# Fitting a minibinder to an exonuclease domain-containing protein

A tryptophan on a loop near the end of the target chain stands out at this site, with side chains from three binder helices gathered around it. The target is an exonuclease domain-containing protein from Hyphomicrobiales, possibly a single domain of it, and its partner is an 88-residue helical minibinder. Every structure and binding outcome here is computed, not measured.

Target sequence: MAKHAVLDAETTGLNSADGDRIIQISAVEVVDLKITGRTFSTYVNPEGREIKLGSYQVHKISKEMVAHAPLYSEVHPRLMEFIGDGQLVIQNKAFDLGFIRAECARVGIAFHHDAVDTIDLARQRWPGAQVGLDALLRRLQIPSSPKAIEALCREVGLDREIEFVDRSTRHDSTIDCLLTAQVFIALCSASEFDLSASNAVSRKPWPFAHQNLNISPLRLD

Starting binder: DESAEEFAEVLQEILEILNAINNNPDSPGMIDKVVAIIENSPQKEQIFAYFFQLVGGNPEAFIDLLEQLEYLEEEAEEYAEKFQEQLQ

Predicted structure:
């Protein structure tokens, strides 16, 4: 029996080393490559850390929504109980694990969990291919519409109600956990998928390495 | 102006992450975070216009930049054509 917990976090910003905080954390259980319908989700109080505008526009979580949420120190034991003896699965694990480790360090909690990164699995199968979640969903032909997510939740008997939203409207951490779980299952099951085509993109340094951050919008009219 | 301040704030968040990727090229998952901010921004077109200006109004360099962010070539071409017309 192989037990996994697929995890996704929403944050005040993208830099845990610069004091950004977790504001929502969700996880979805996978047992023997099947989504069981057991979930974990909670808001987390960022203790006054301001939510950056770009991050807010992605997840639509306001400071008012998390002002009375539990502290990370209160969330952590509940999260550990949900994971149990399972292994974590995370799309871009350095991001979420970095945030969890920073939260744990701040309050003196030891955290040693690692995770399977779906990006690592994808790179092993398709060296050089695009590895973003939406790219993986397209390549694996995993539908991500609100109707598709609703059908999945009904099929697996999800243990709570969620709002079914398109990722272009907002990123929801439970929906992203479900989508990442499907990617994980497909990658673990796809030894005989047609993997002959790769849309590899060569990465070059961005041309703004010397850019000052004094920015004005380009006027387009 | 609040719109200009909001644009600068979001773009600064994007550029900080892109610069961090330049300093650590083995973090391809952070491209996904940048794209999420762009795609969910009401100022997405202005962000792309800034990228177009950043590469000197060069359509081929702009298309290359967006493809490195995992955008489709066709989408990048559409924006490049639009921005070239607006500069005339």

Each candidate adds mutations to the baseline, the best binder so far, and is compared with it.

## The aromatic loop and the rim

Does L18I/L54Y leave predicted binding intact?

Result: Yes, essentially untouched. Isoleucine at binder position 18 rests against target W206 and F208, as leucine does. Binder Y54 keeps the F208 contact, meets P207, and hydrogen bonds to the target backbone at P207 and A209. These additions bring no evident benefit, so the starting design remains the baseline.

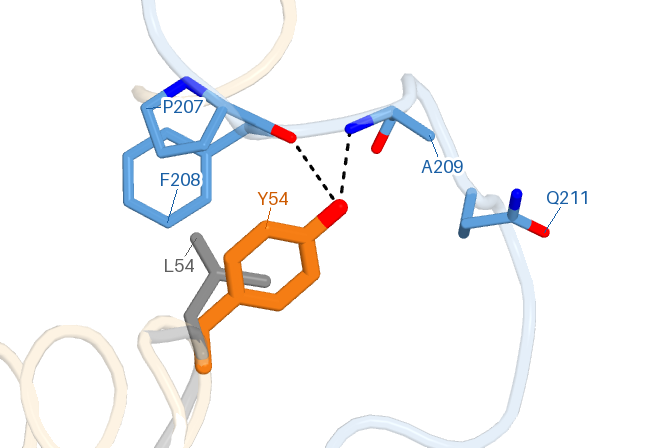
L54Y beside target P207, F208 and A209, with the old side chain gray, the new one orange and target residues blue. The close-ups each come from a single predicted structure, whose polar contacts are dashed; the text counts only contacts that most of the models share.

Up, down or flat: how does I21E/Q53N affect predicted binding?

Result: Flat. Binder I21 only grazes target R203 and W206, and glutamate finds no lasting partner. Shortening binder Q53 gives up target L218. Both contacts appear dispensable, and the baseline stays.

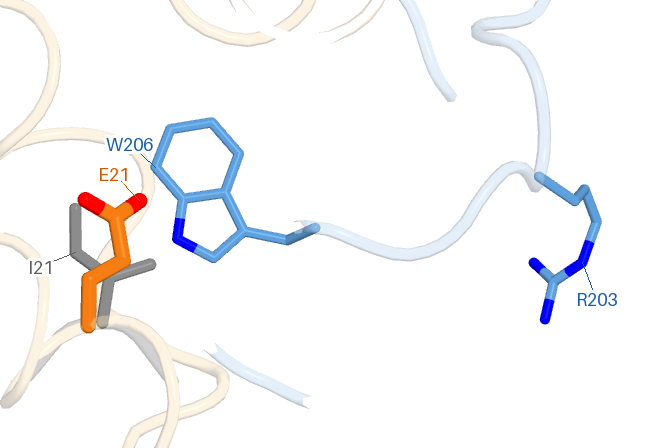
I21E with target R203 and W206.

Is modelled binding enhanced by E9D/L15W/N40A?

Result: No, essentially unaltered. The shorter binder D9 loses target L53, while W15 trades target F208 for L213 and I215. Binder A40 still touches target V58 and adds Q57, suggesting that the asparagine amide does little there. None of these mutations is kept.

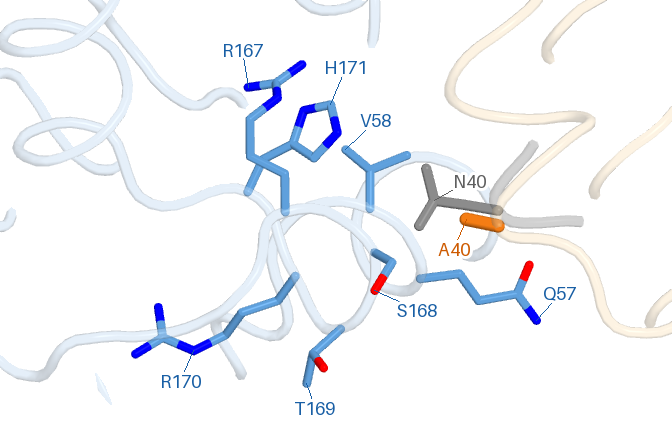
N40A with target Q57, V58 and the loop from R167 to H171.

## Helix 2 and its surroundings

Is I17V/D32E predicted to gain affinity?

Result: Yes, computed affinity improves, and this becomes the baseline. Binder V17 retains isoleucine's contact with target L14. Binder E32 keeps aspartate's contact with target G132 and its hydrogen bond to the L133 backbone, while adding packing against L133 and a hydrogen bond to Q91. Glutamate's extra methylene plausibly helps it span this space, although neither mutation is tested alone.

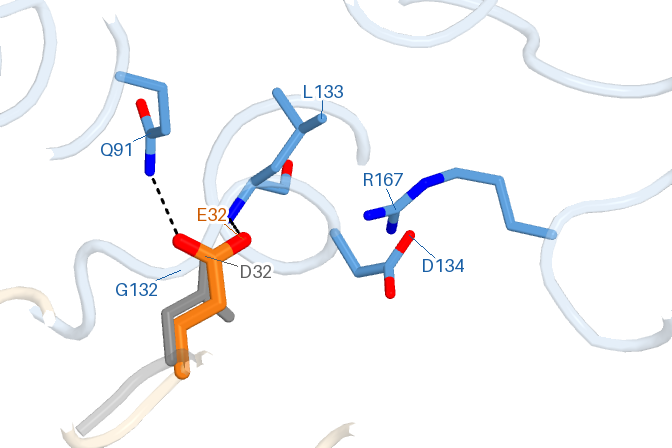
D32E among target Q91, G132 and L133.

Does A36I/V55L leave predicted binding intact?

Result: No, it impairs predicted binding and is dropped. Binder A36 sits against target V58, and the branched isoleucine also reaches H171. Binder L55 brushes target P207 and F208, where valine has no stable contact. Crowding is a possible cause, but the contacts alone do not explain the loss.

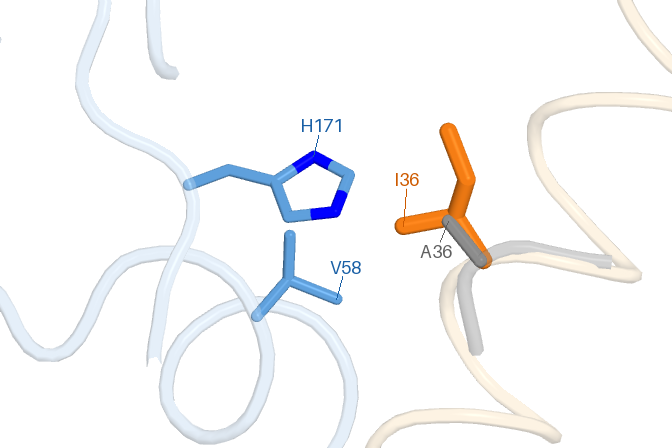
A36I with target V58 and H171.

Does D64N/L72Q send modelled binding up, send it down or leave it flat?

Result: Flat. Neutralizing binder D64 reduces its salt bridge with target K204 to a glancing contact, while the binder's loop residue 72 begins to skim target Q130 and R138. The salt bridge seems to be worth little, as is common where water competes for charges. The baseline holds.

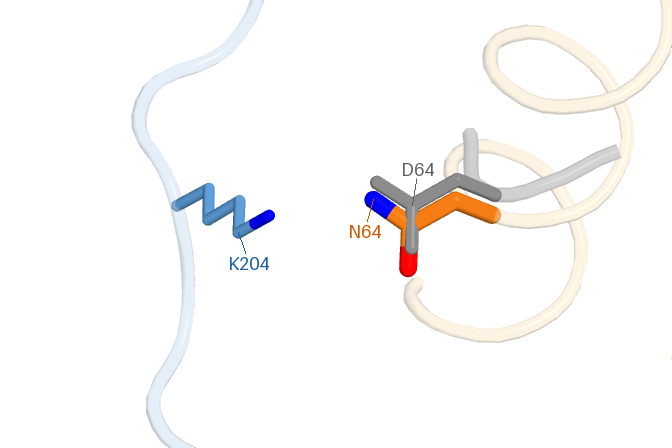
D64N opposite target K204.

## Along helix 1 and across to the binder's loop

Is predicted binding enhanced by A8Y/L11P/K33V?

Result: No, greatly diminished, and the candidate is discarded. It cannot be placed reliably on the target, so its new contacts are unknown. In the baseline, binder A8 and L11 lightly touch target I215, and K33 lies against target L14 and F95. Proline lacks the backbone amide hydrogen a helix needs and may disrupt helix 1. Valine lacks lysine's long reach, and tyrosine adds considerable bulk. Any of these could contribute.

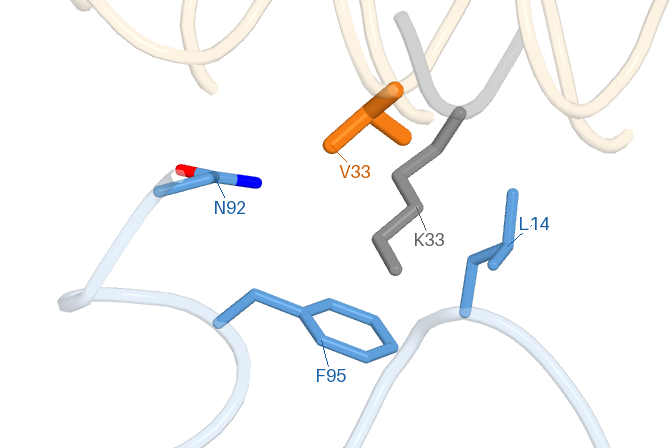
K33V, with the variant overlaid on the earlier design's pose, near target L14, N92 and F95.

Is A8V/N19M expected to gain affinity?

Result: No, predicted affinity is unchanged. Binder position 8 exchanges a faint touch on target I215 for packing against P217 and L218. Binder M19 settles onto target F208, A209 and L213, which asparagine only skims. More hydrophobic contact along this stretch is not enough to displace the baseline.

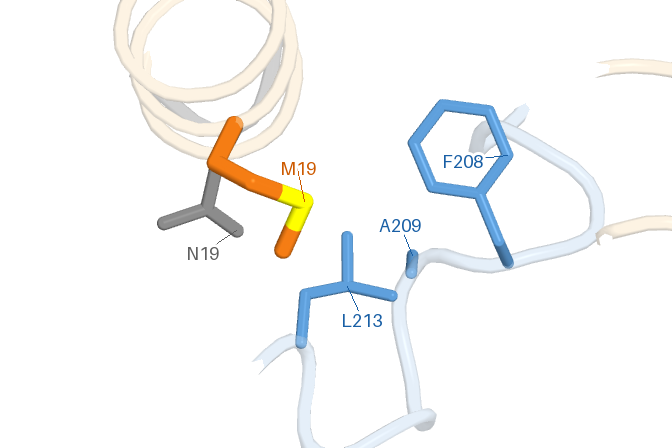
N19M beside target F208, A209 and L213.

Does V10A/E70L leave modelled binding intact?

Result: No, it severely impairs modelled binding and is rejected. Trimming binder V10 removes its contact with target L53. Binder E70 lies against target Q130 and hydrogen bonds with Q130 and the backbone of V131 and G132; leucine loses all of this. A carboxylate can accept hydrogen bonds from backbone amides, which a hydrocarbon side chain cannot. New contacts elsewhere, including binder L15 with target W206, suggest that the binder shifts. Either mutation, or both, may be responsible.

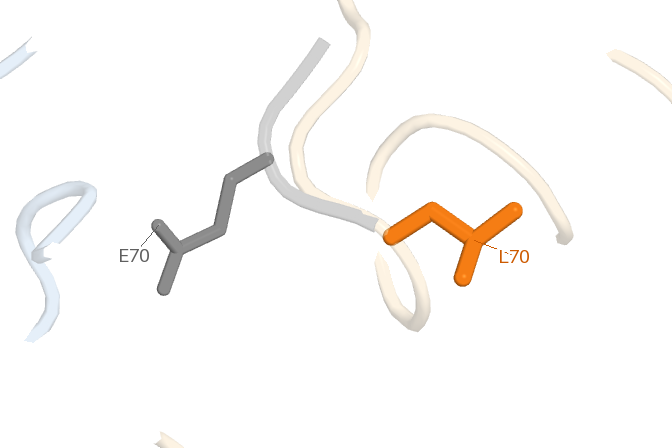
E70L, with the old binder overlaid on the new pose and no target residue near enough to draw.

Up, down or flat: what does L15M/D64N/Y71F do to predicted binding?

Result: Flat. Flexible binder M15 keeps target I215 and adds L213. Binder N64 gives up the salt bridge to target K204, and F71 loses tyrosine's light touch on target Q130. The backbone hydrogen bond from binder E70 to Q130 also disappears. These exchanges appear minor or offsetting, and the baseline stays.

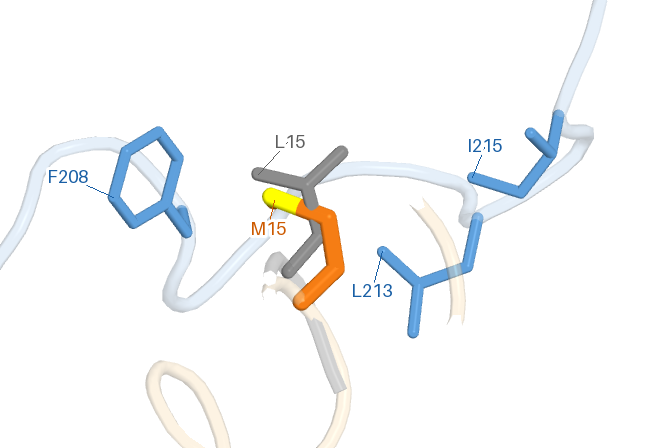
L15M with target F208, L213 and I215.

Is computed binding enhanced by A4V/E9L?

Result: No, essentially unaltered. Binder V4 sits more firmly against target P217 than alanine does, while L9 loses glutamate's contact with target L53. Placing a leucine near another leucine does not ensure that they pack. Neither mutation is carried forward.

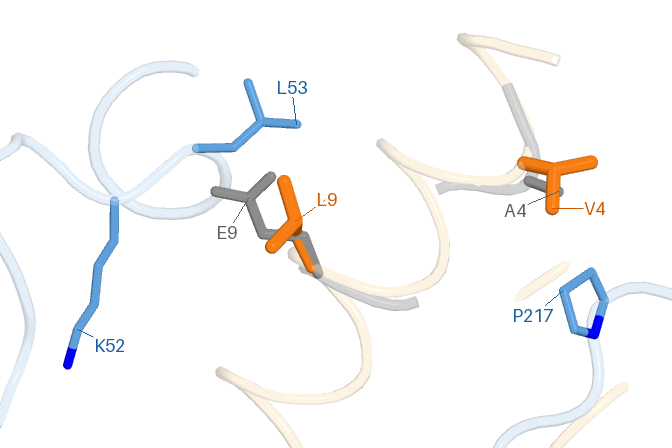
A4V/E9L with target K52, L53 and P217.

## The flanks of the interface

Is A20M/N40H/L72Q predicted to gain affinity?

Result: Yes, modelled affinity improves, and all three mutations enter the baseline. Binder M20 reaches target N15, where alanine has no lasting contact. Binder H40 keeps target V58, adds Q57, and hydrogen bonds to the backbone of R167 and S168. Its ring offers both a packing surface and polar nitrogens, a combination that asparagine and alanine lack. Binder Q72 merely grazes target Q130 and brings no gain in the earlier D64N/L72Q pair, so positions 20 and 40 are the likelier contributors, though their shares cannot be separated.

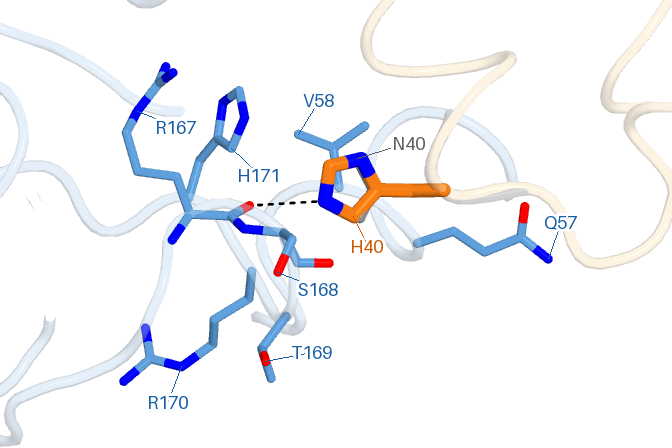
N40H with target Q57, V58, R167 and S168.

Does N19Q/E67V leave predicted binding intact?

Result: Yes, essentially untouched. Binder N19 only brushes target F208, whereas the longer glutamine meets L213 and hydrogen bonds to its backbone. Meanwhile, binder N22 loses target P205 and its bond to the W206 backbone, perhaps cancelling the benefit. Binder position 67 has no stable target partner either way. The baseline is retained.

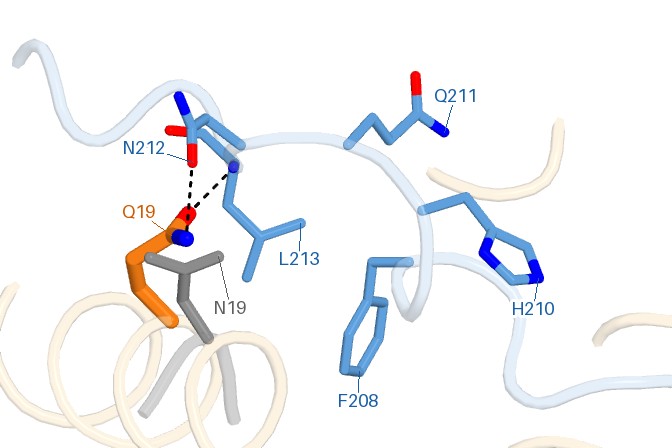
N19Q near target F208, Q211 and L213.

## Helices 3 and 4

Up, down or flat: how does A61K/D64N/Q68N affect modelled binding?

Result: Flat. Binder K61 just reaches target P207, and N64 touches target K204 without the salt bridge. Binder N68 keeps glutamine's contact with target W206 and adds a hydrogen bond to the K204 backbone. Helix 4 seems to tolerate several polar arrangements, and this one is not adopted.

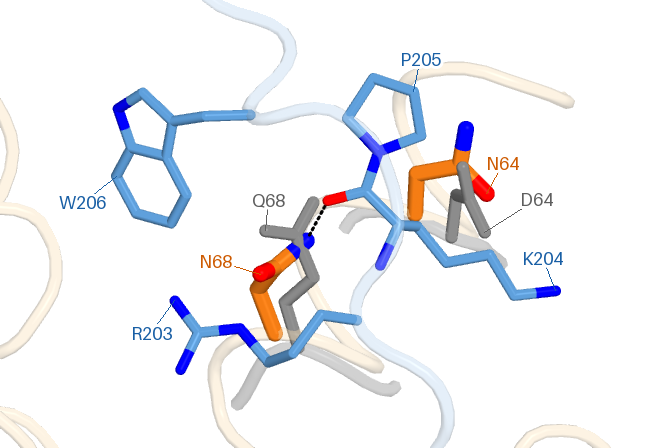
Q68N and D64N along target R203, K204, P205 and W206.

Is predicted binding enhanced by V55L/E67V?

Result: No, essentially unaltered, so the baseline stands. Binder position 55 moves its faint contact from target P207 to L213, and V67 again finds no partner. Binder D64 loses its salt bridge without evident cost. Because V55L is tolerated here, A36I becomes the likelier cause of the A36I/V55L loss, although the baselines differ.

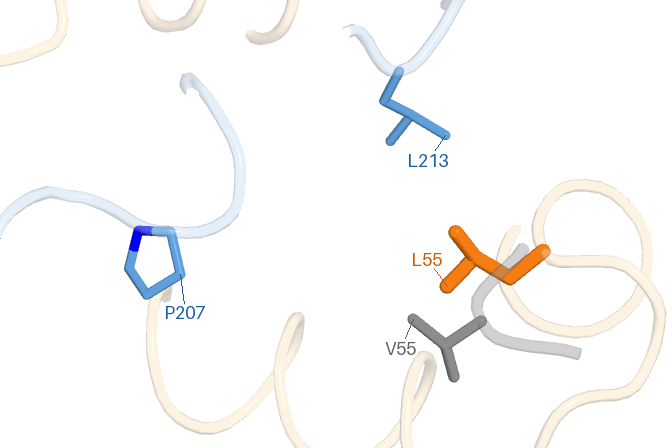
V55L with target P207 and L213.

## The whole interface

The best design carries I17V/A20M/D32E/N40H/L72Q and is predicted to bind far better than the start, with a confidently modelled interface.

Final binder: DESAEEFAEVLQEILEVLNMINNNPDSPGMIEKVVAIIEHSPQKEQIFAYFFQLVGGNPEAFIDLLEQLEYQEEEAEEYAEKFQEQLQ

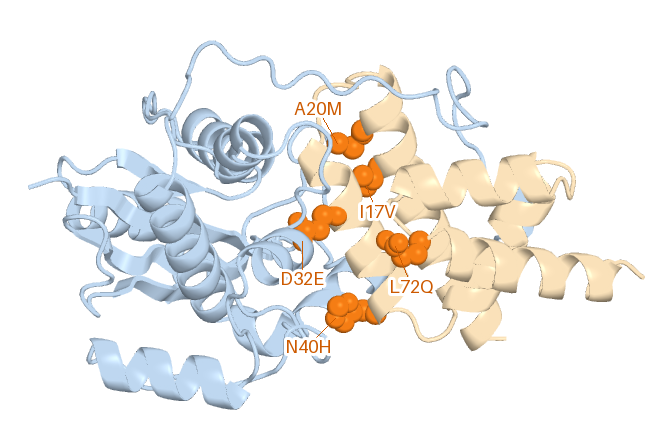
The final complex, with the target pale blue, the binder pale orange and side chains that differ from the start as orange spheres.

The predictions favor a binder that covers target W206 and F208 with hydrophobic side chains, here L15, L18, L54, L65 and L69. Positions 15, 18 and 54 accept other large, mostly nonpolar residues without a predicted gain. Across the site, binder V10, V17 and M30 meet target L53, L14 and F95, respectively, and the long K33 side chain spans the last two. Binder E13 hydrogen bonds to target G54 and S55, though its importance is untested.

The predicted gains come with polar side chains that both pack and reach the target backbone: glutamate at binder position 32, alongside V17, and histidine at 40, alongside M20 and Q72. The predictions also favor keeping a small residue at 36 and glutamate at 70, while the charge at 64 appears optional. The changes to avoid are proline within helix 1, bulk at 36, shorter side chains at 10 or 33, and a hydrophobic replacement at 70, with the caution that each is seen only in company with other mutations.